Client: My target is D,D-heptose 1,7-bisphosphate phosphatase from Betaproteobacteria, with this sequence: MRPCLFIDKDGTLIENVPYNVDPAQLRFMPGAGQALAALSSAGLALVIVTNQSGLARGYFTRAQFAQLQEALLQRLRDEAGVRIDDVLLCPHEPDAQGRPACLCRKPAPGMLITAARRHGLDLTRSWMVGDTLDDVEAGRRAGARGLLFDSGGETVWRRSPLREPEAVFDNWAAVAAHVLDEVATGATPAGRST

The starting design is an 87-residue minibinder: MSEEEEFEFEEEEFEFEDEESEYEPDIDKLAEGLDKLFQKGKFKEEHYPSIFDFAEKKLRKLKKPTTDPEKYLKLLKYLLKQYYKEQ

Predicted complex (target, then binder):
Amino acid sequence: MRPCLFIDKDGTLIENVPYNVDPAQLRFMPGAGQALAALSSAGLALVIVTNQSGLARGYFTRAQFAQLQEALLQRLRDEAGVRIDDVLLCPHEPDAQGRPACLCRKPAPGMLITAARRHGLDLTRSWMVGDTLDDVEAGRRAGARGLLFDSGGETVWRRSPLREPEAVFDNWAAVAAHVLDEVATGATPAGRST
Amino acid sequence: MSEEEEFEFEEEEFEFEDEESEYEPDIDKLAEGLDKLFQKGKFKEEHYPSIFDFAEKKLRKLKKPTTDPEKYLKLLKYLLKQYYKEQ
């Protein structure tokens, strides 16, 4: 089974534009494409997992989101030579009392579990990177490792044992370096043809 | 005491092979069905990863797969009961 990097979209892979479905406003975080290319070349699967309550709210359609997604994936291929293995979204909101209404909305782990079963991913050798502690918690609940990408957008941190990141980064080069180092130090001859 | 076995008759609707079948479980339907059972309070969120794994493995051995949503949900309820029996 392959290791994976699970990737939050808004505020992590691309700049956060609330409820955006306009491809012209896609702006990748600096160095994201290069980092993902290095990780893919090292054998990691790349999976985007994103909460998209704009669908439940009716702010945009699935067709509009699919158009944005296609544009995002095309730009990763064109600009960085990177192929994303899957994109999962959760369209749901919490209930009227703020309680979980599904198992897929982060910090619940459902999107990561689904992707792992689809693609034969080893969650114990995988990371979830995102700009909120909900991302870290989703990773930890799925049995993966959590990385916090501190882009400066988050101002309130609710901490708990499952929300403690393995590491905190403010740039993609550092994320890639950390993950590549962990893969190399954990690597055995089975991970290389020697 | 034997006359109170009514609930046990429902559990004999599902048969499993010793080996995996040619059918691949629909991961999306499994996730959706388990999500419905979670919303009904049928299991704790912390058990979800192991319940998913257990159910998927059992579905790979199912003798007669179904496309009927009501039968599928009944199957998942049965598998959830089996999961907790084997805990």

How does it sit on the target?

Consultant: All structures and binding outcomes here are computed predictions, not laboratory measurements. The binder presents two helices. On the first, Ile27 rests against target Thr114 and Arg117, and Asp28 forms a salt bridge with target Arg118. Binder Asp35 and Gln39 hydrogen-bond to the target backbone at Leu103 and Ala101, respectively. Binder Phe38 and the loop residue Phe43 lean on target Leu103.

On the second helix, Glu45 and Tyr48 also meet that leucine, and Glu45 pairs with target Arg141. Binder Tyr48, Pro49 and Phe52 cover target Ile113, while Phe52, Asp53 and Glu56 surround target Arg117.

Client: The first round edits the binder with p.Phe52Trp. Would that be worth keeping?

Consultant: No, predicted binding declines. Phe52 lies against target Ile113 and Arg117, whereas the tryptophan variant cannot be placed reliably. The larger ring may fit that surface less well.

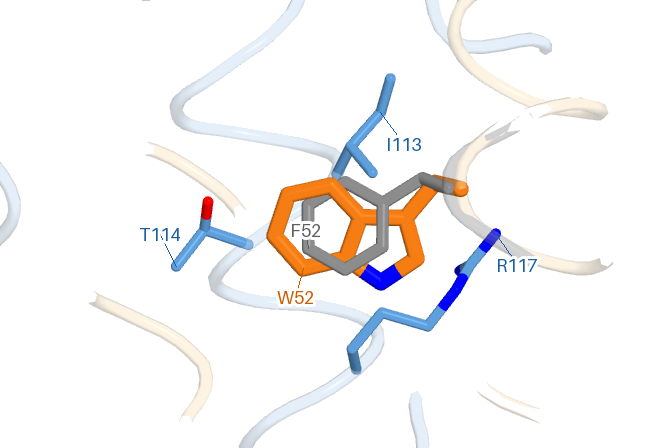
The p.Phe52Trp edit, with the old side chain gray, the new one orange, and target Ile113, Thr114 and Arg117 blue. Here and below, any dashes link polar atoms that lie close in one sampled model; only those that persist from model to model count as bonds in the text.

Client: Following p.Ala55Val, how does the binder compare with the starting design?

Consultant: It is predicted to bind better and becomes the best design so far. Neither residue at this second-helix position makes lasting contact with the target, so the contacts don't explain the gain. Val55 carries forward.

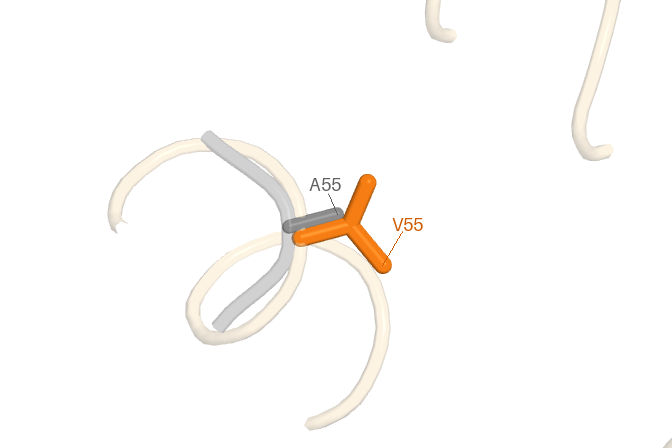
The p.Ala55Val edit, with no target residue near enough to draw.

Client: How would p.Phe38Tyr/p.Phe52Trp change the interaction?

Consultant: It would be expected to weaken it. Tyr38 keeps the phenylalanine's contacts with target Cys102 and Leu103, while Trp52 stays on target Arg117 but trades Ile113 for Thr114. Binder Glu45 gains target Pro109, but binder Ile27 and Glu56 lose their packing against Thr114 and Arg117, respectively. That suggests the bulkier ring disturbs its neighbours, though Tyr38 may contribute.

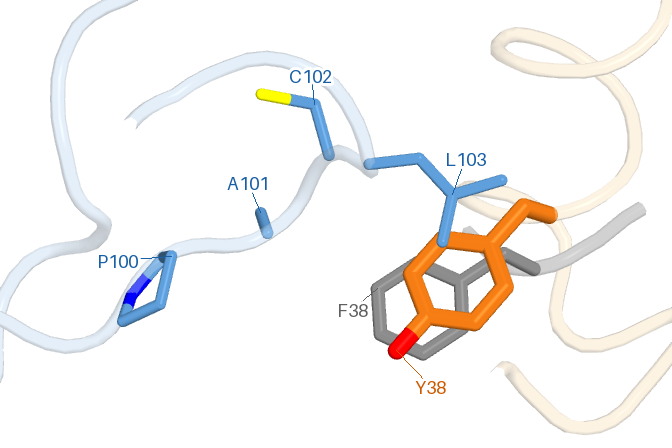
The p.Phe38Tyr edit beside target Pro100, Ala101, Cys102 and Leu103.

Client: If p.Phe38Leu/p.Glu45Asp were adopted, would it help?

Consultant: No, predicted binding declines sharply. In the best design so far, Phe38 touches target Cys102 and Leu103, and Glu45 also reaches Leu103. The variant has no dependable placement. Both replacements are smaller and may leave that loop poorly covered, but their effects cannot be separated.

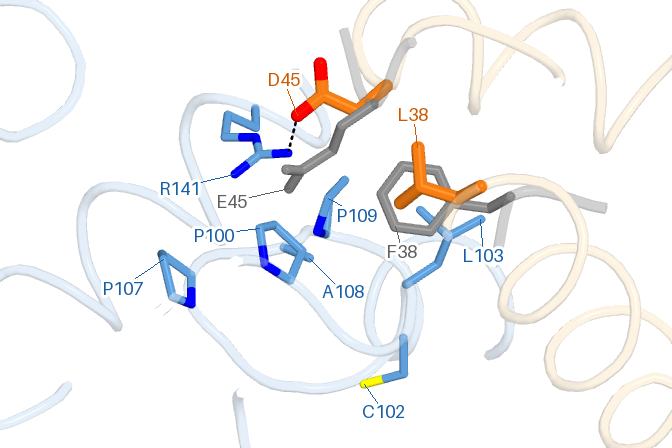
The p.Phe38Leu/p.Glu45Asp edits near target Cys102, Leu103, Ala108 and Arg141.

Client: Where does p.Gln39Met/p.Glu56Gln leave the binder against the best design so far?

Consultant: It is predicted to bind much worse. Beforehand, Gln39 only grazes target Ala101, and Glu56 forms a salt bridge with target Arg117. Afterwards, the binder's position is uncertain. Losing the negative charge beside that arginine is a plausible cause, although methionine also removes a polar group.

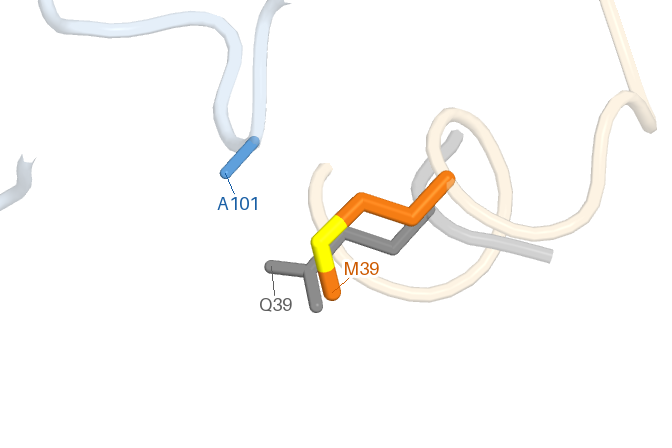
The p.Gln39Met edit beside target Ala101.

Client: What would p.Ala31Leu/p.Phe52Tyr do to the interaction?

Consultant: It would weaken it greatly, according to the prediction. Ala31, on the first helix, just brushes target Thr114, and Phe52 covers target Ile113 and Arg117. No trustworthy arrangement emerges with both enlarged. Leucine may crowd the target helix, or tyrosine's hydroxyl may lack a partner.

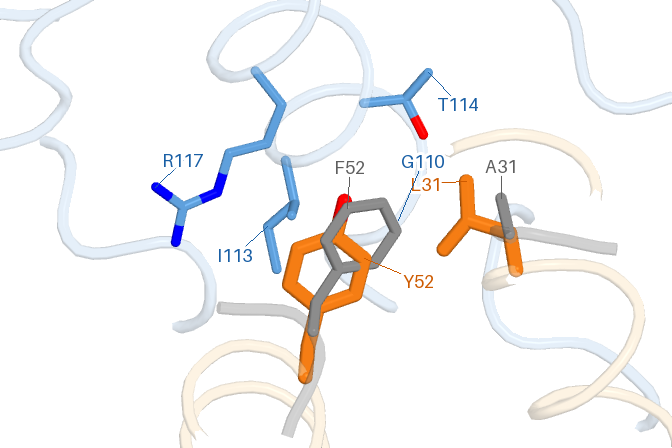
The p.Ala31Leu/p.Phe52Tyr edits with target Gly110, Ile113, Thr114 and Arg117.

Client: Would p.Ile27Gln/p.Phe52Glu be worth adopting?

Consultant: No, modelled binding falls steeply. Ile27 and Phe52 together lay nonpolar surface over target Ile113, Thr114 and Arg117, and the polar pair yields no reliable complex. Glutamate could in principle pair with the arginine, but this patch seems to need hydrophobic cover.

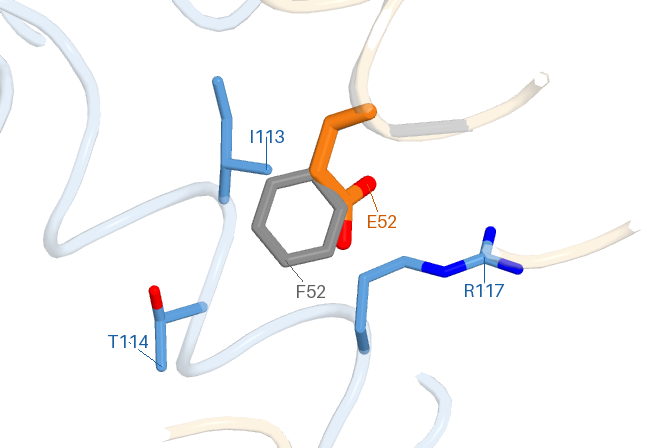
The p.Phe52Glu edit, laid onto the earlier design's pose, with target Ile113, Thr114 and Arg117.

Client: After p.Asp35Thr/p.Gln39Tyr, how does the binder compare?

Consultant: It is expected to bind far worse. Asp35 sits against target Cys102 and hydrogen-bonds to the Leu103 backbone, while Gln39 skims target Ala101. The new contacts are unresolved. Threonine may miss the backbone bond, or tyrosine may be too bulky beside the loop.

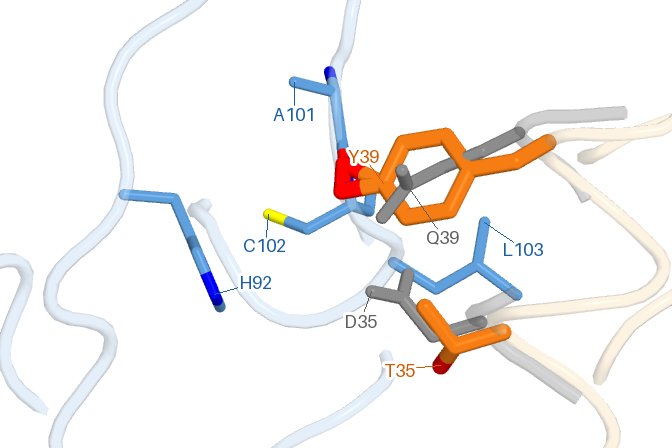
The p.Asp35Thr/p.Gln39Tyr edits with target His92, Ala101, Cys102 and Leu103.

Client: How would p.Glu45Thr/p.Thr66Ile affect the interaction?

Consultant: It is predicted to strengthen it, so both edits join Val55 in the best design so far. Glu45 touches target Leu103, whereas Thr45 settles against target Ala108. A compact, uncharged side chain may suit that spot. Binder position 66 lies in a loop and has no persistent target contact either way, but neither edit can take sole credit.

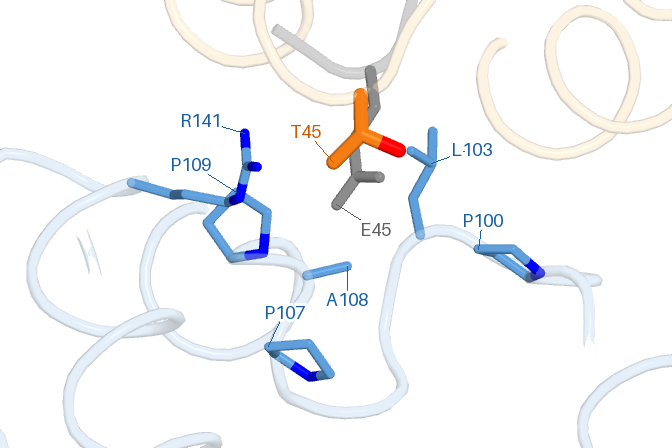
The p.Glu45Thr edit near target Leu103, Ala108, Pro109 and Arg141.

Client: Is p.Phe43Leu/p.Tyr48Trp one to keep?

Consultant: No, computed binding drops heavily. Phe43 meets target Leu103, and Tyr48 spans target Leu103, Gly110 and Ile113. The variant finds no convincing seat. Glycine lets a ring approach the target helix closely, and tryptophan might not fit there, though this round alone cannot assign blame.

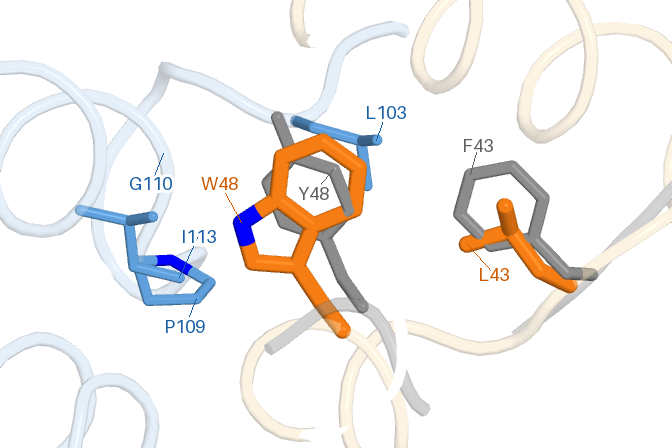
The p.Phe43Leu/p.Tyr48Trp edits with target Leu103, Pro109, Gly110 and Ile113.

Client: Following p.Glu11Asp/p.Phe43Leu, how does it compare with the best design so far?

Consultant: It is predicted to bind better, and both edits carry forward. Leu43 touches target Leu103 more lightly than Phe43 does, while binder Phe38 gains target Ala101 and binder Pro49 gains target Pro109. The smaller residue may let its neighbours settle closer. Binder loop position 11 has no stable target contact before or after, but could act indirectly. This also makes Trp48 the likelier problem in the previous round.

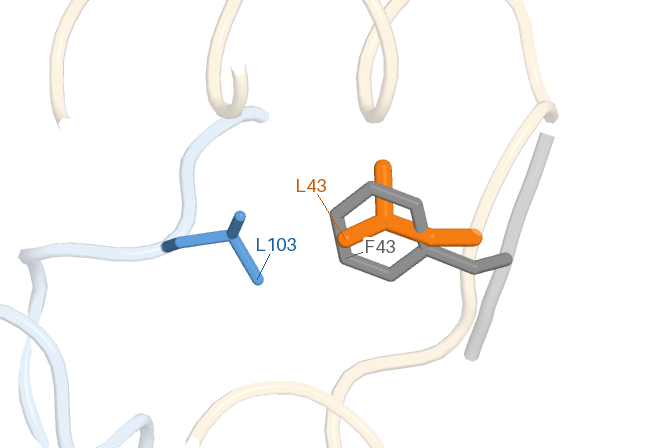
The p.Phe43Leu edit beside target Leu103.

Client: How would p.Gln39Lys/p.Thr45Glu alter the interaction?

Consultant: It would weaken the modelled interaction. Lys39 still touches target Ala101 but loses glutamine's hydrogen bond to its backbone. Glu45 keeps threonine's contacts with target Leu103 and Ala108. The missing bond is a reasonable explanation, though restoring glutamate may also cost something.

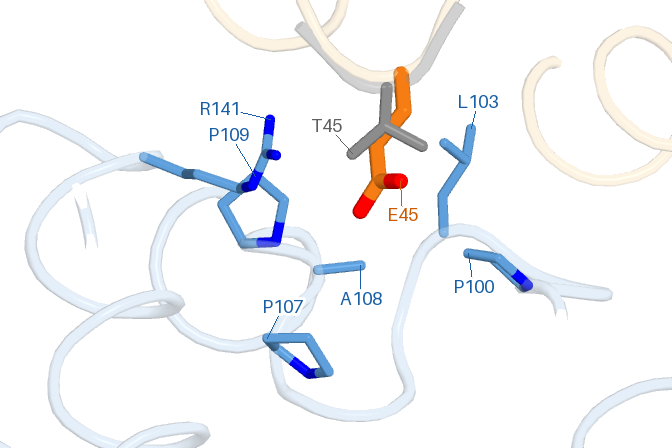
The p.Thr45Glu edit near target Leu103, Ala108, Pro109 and Arg141.

Client: If p.Tyr48Ser were adopted, would it be worth keeping?

Consultant: No, predicted binding declines severely. Tyr48 lies across target Leu103 and Gly110, and with serine the binder cannot be positioned with confidence. This edit stands alone, so the loss belongs to position 48. Serine is probably too small to fill the ring's space.

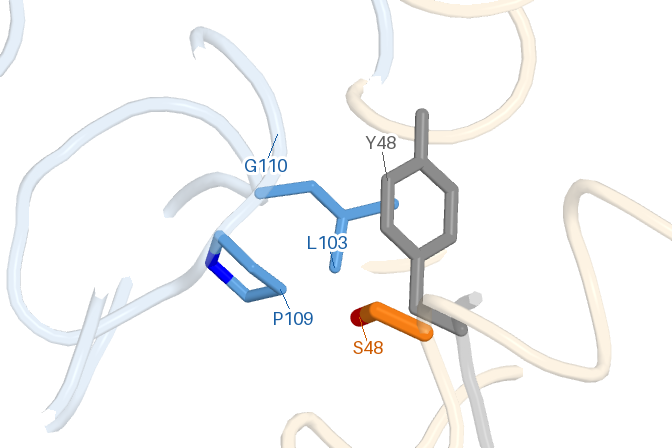
The p.Tyr48Ser edit with target Leu103, Pro109 and Gly110.

Client: How does the binder compare after p.Asp35Ile?

Consultant: It is predicted to bind much worse than the best design so far. Aspartate's contact with target Cys102 and hydrogen bond to the Leu103 backbone give way to glancing contacts with target Cys102, Leu103 and Cys104. Binder Pro49 also loses target Pro109. Isoleucine's side chain cannot hydrogen-bond, which supports reading Asp35 as a polar anchor.

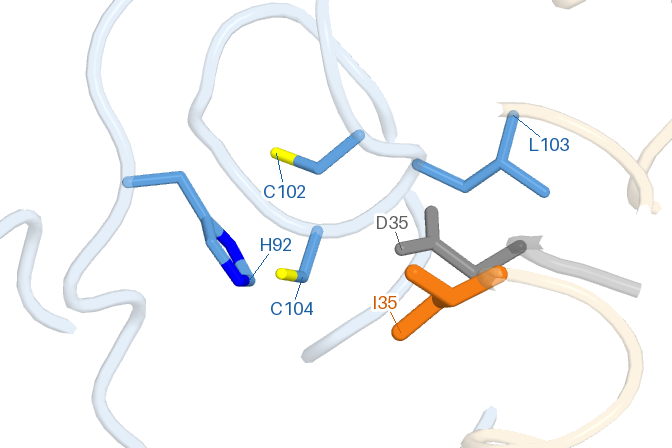
The p.Asp35Ile edit with target His92, Cys102, Leu103 and Cys104.

Client: What would p.Asp35Gln/p.Tyr48Leu do to the interaction?

Consultant: It would be expected to weaken it greatly. The edits replace both the aspartate bonded to target Leu103 and the ring over target Leu103 and Gly110, leaving no credible bound arrangement. Glutamine can hydrogen-bond but is longer and neutral, and leucine lacks a flat aromatic face. Either could be responsible.

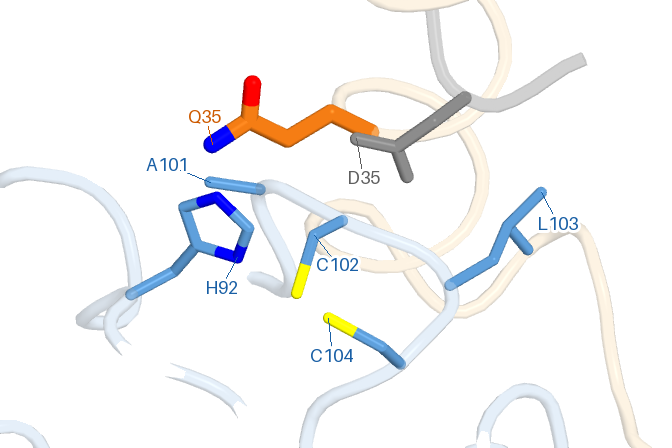
The p.Asp35Gln edit, laid onto the earlier design's pose, near target His92, Cys102 and Leu103.

Client: Would p.Asp28Asn/p.Thr45Tyr be worth taking on?

Consultant: No, computed binding falls a long way. Asn28 reduces the salt bridge with target Arg118 to a hydrogen bond. Tyr45 gives up threonine's contact with target Leu103, keeps Ala108, bonds to its backbone, and reaches target Pro100 and Arg141. Added contacts evidently don't guarantee improvement. The lost charge or the ring's bulk may outweigh them.

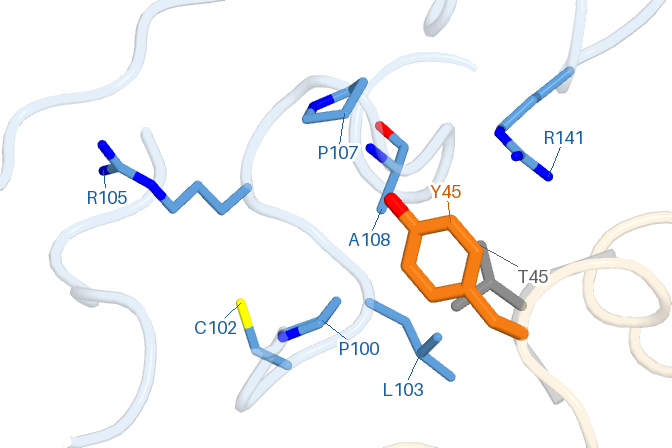
The p.Thr45Tyr edit near target Pro100, Leu103, Ala108 and Arg141.

Client: Which design comes out best overall?

Consultant: The one carrying p.Glu11Asp/p.Phe43Leu/p.Glu45Thr/p.Ala55Val/p.Thr66Ile. It is predicted to bind far better than the start, with a confidently modelled interface. Its sequence is: MSEEEEFEFEDEEFEFEDEESEYEPDIDKLAEGLDKLFQKGKLKTEHYPSIFDFVEKKLRKLKKPITDPEKYLKLLKYLLKQYYKEQ

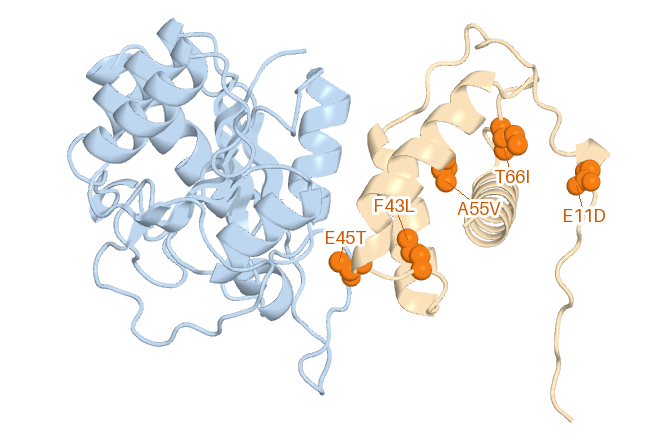
The final complex, with the target pale blue, the binder pale orange, and side chains that differ from the start as orange spheres.

Client: So what does this target want from a binder?

Consultant: The predictions favor close nonpolar cover over target Leu103 and Ile113, supplied by binder Phe38, Tyr48, Pro49 and Phe52, with binder Ile27 extending it to target Thr114 and Arg117. Around that cover, they favor binder Asp35 and Gln39 bonding to the target loop's backbone, and acidic Asp28 and Glu56 facing target Arg118 and Arg117. Compact Leu43 and Thr45 appear to suit the binder, although each arrives with a second edit, and Val55 helps without a lasting target contact.

The clearest things to avoid, judging from single edits, are tryptophan at binder position 52, serine at 48 and isoleucine at 35. Less directly, paired edits argue against neutralizing the acids that face the arginines, making the hydrophobic patch polar, or resizing the rings at 38, 48 and 52.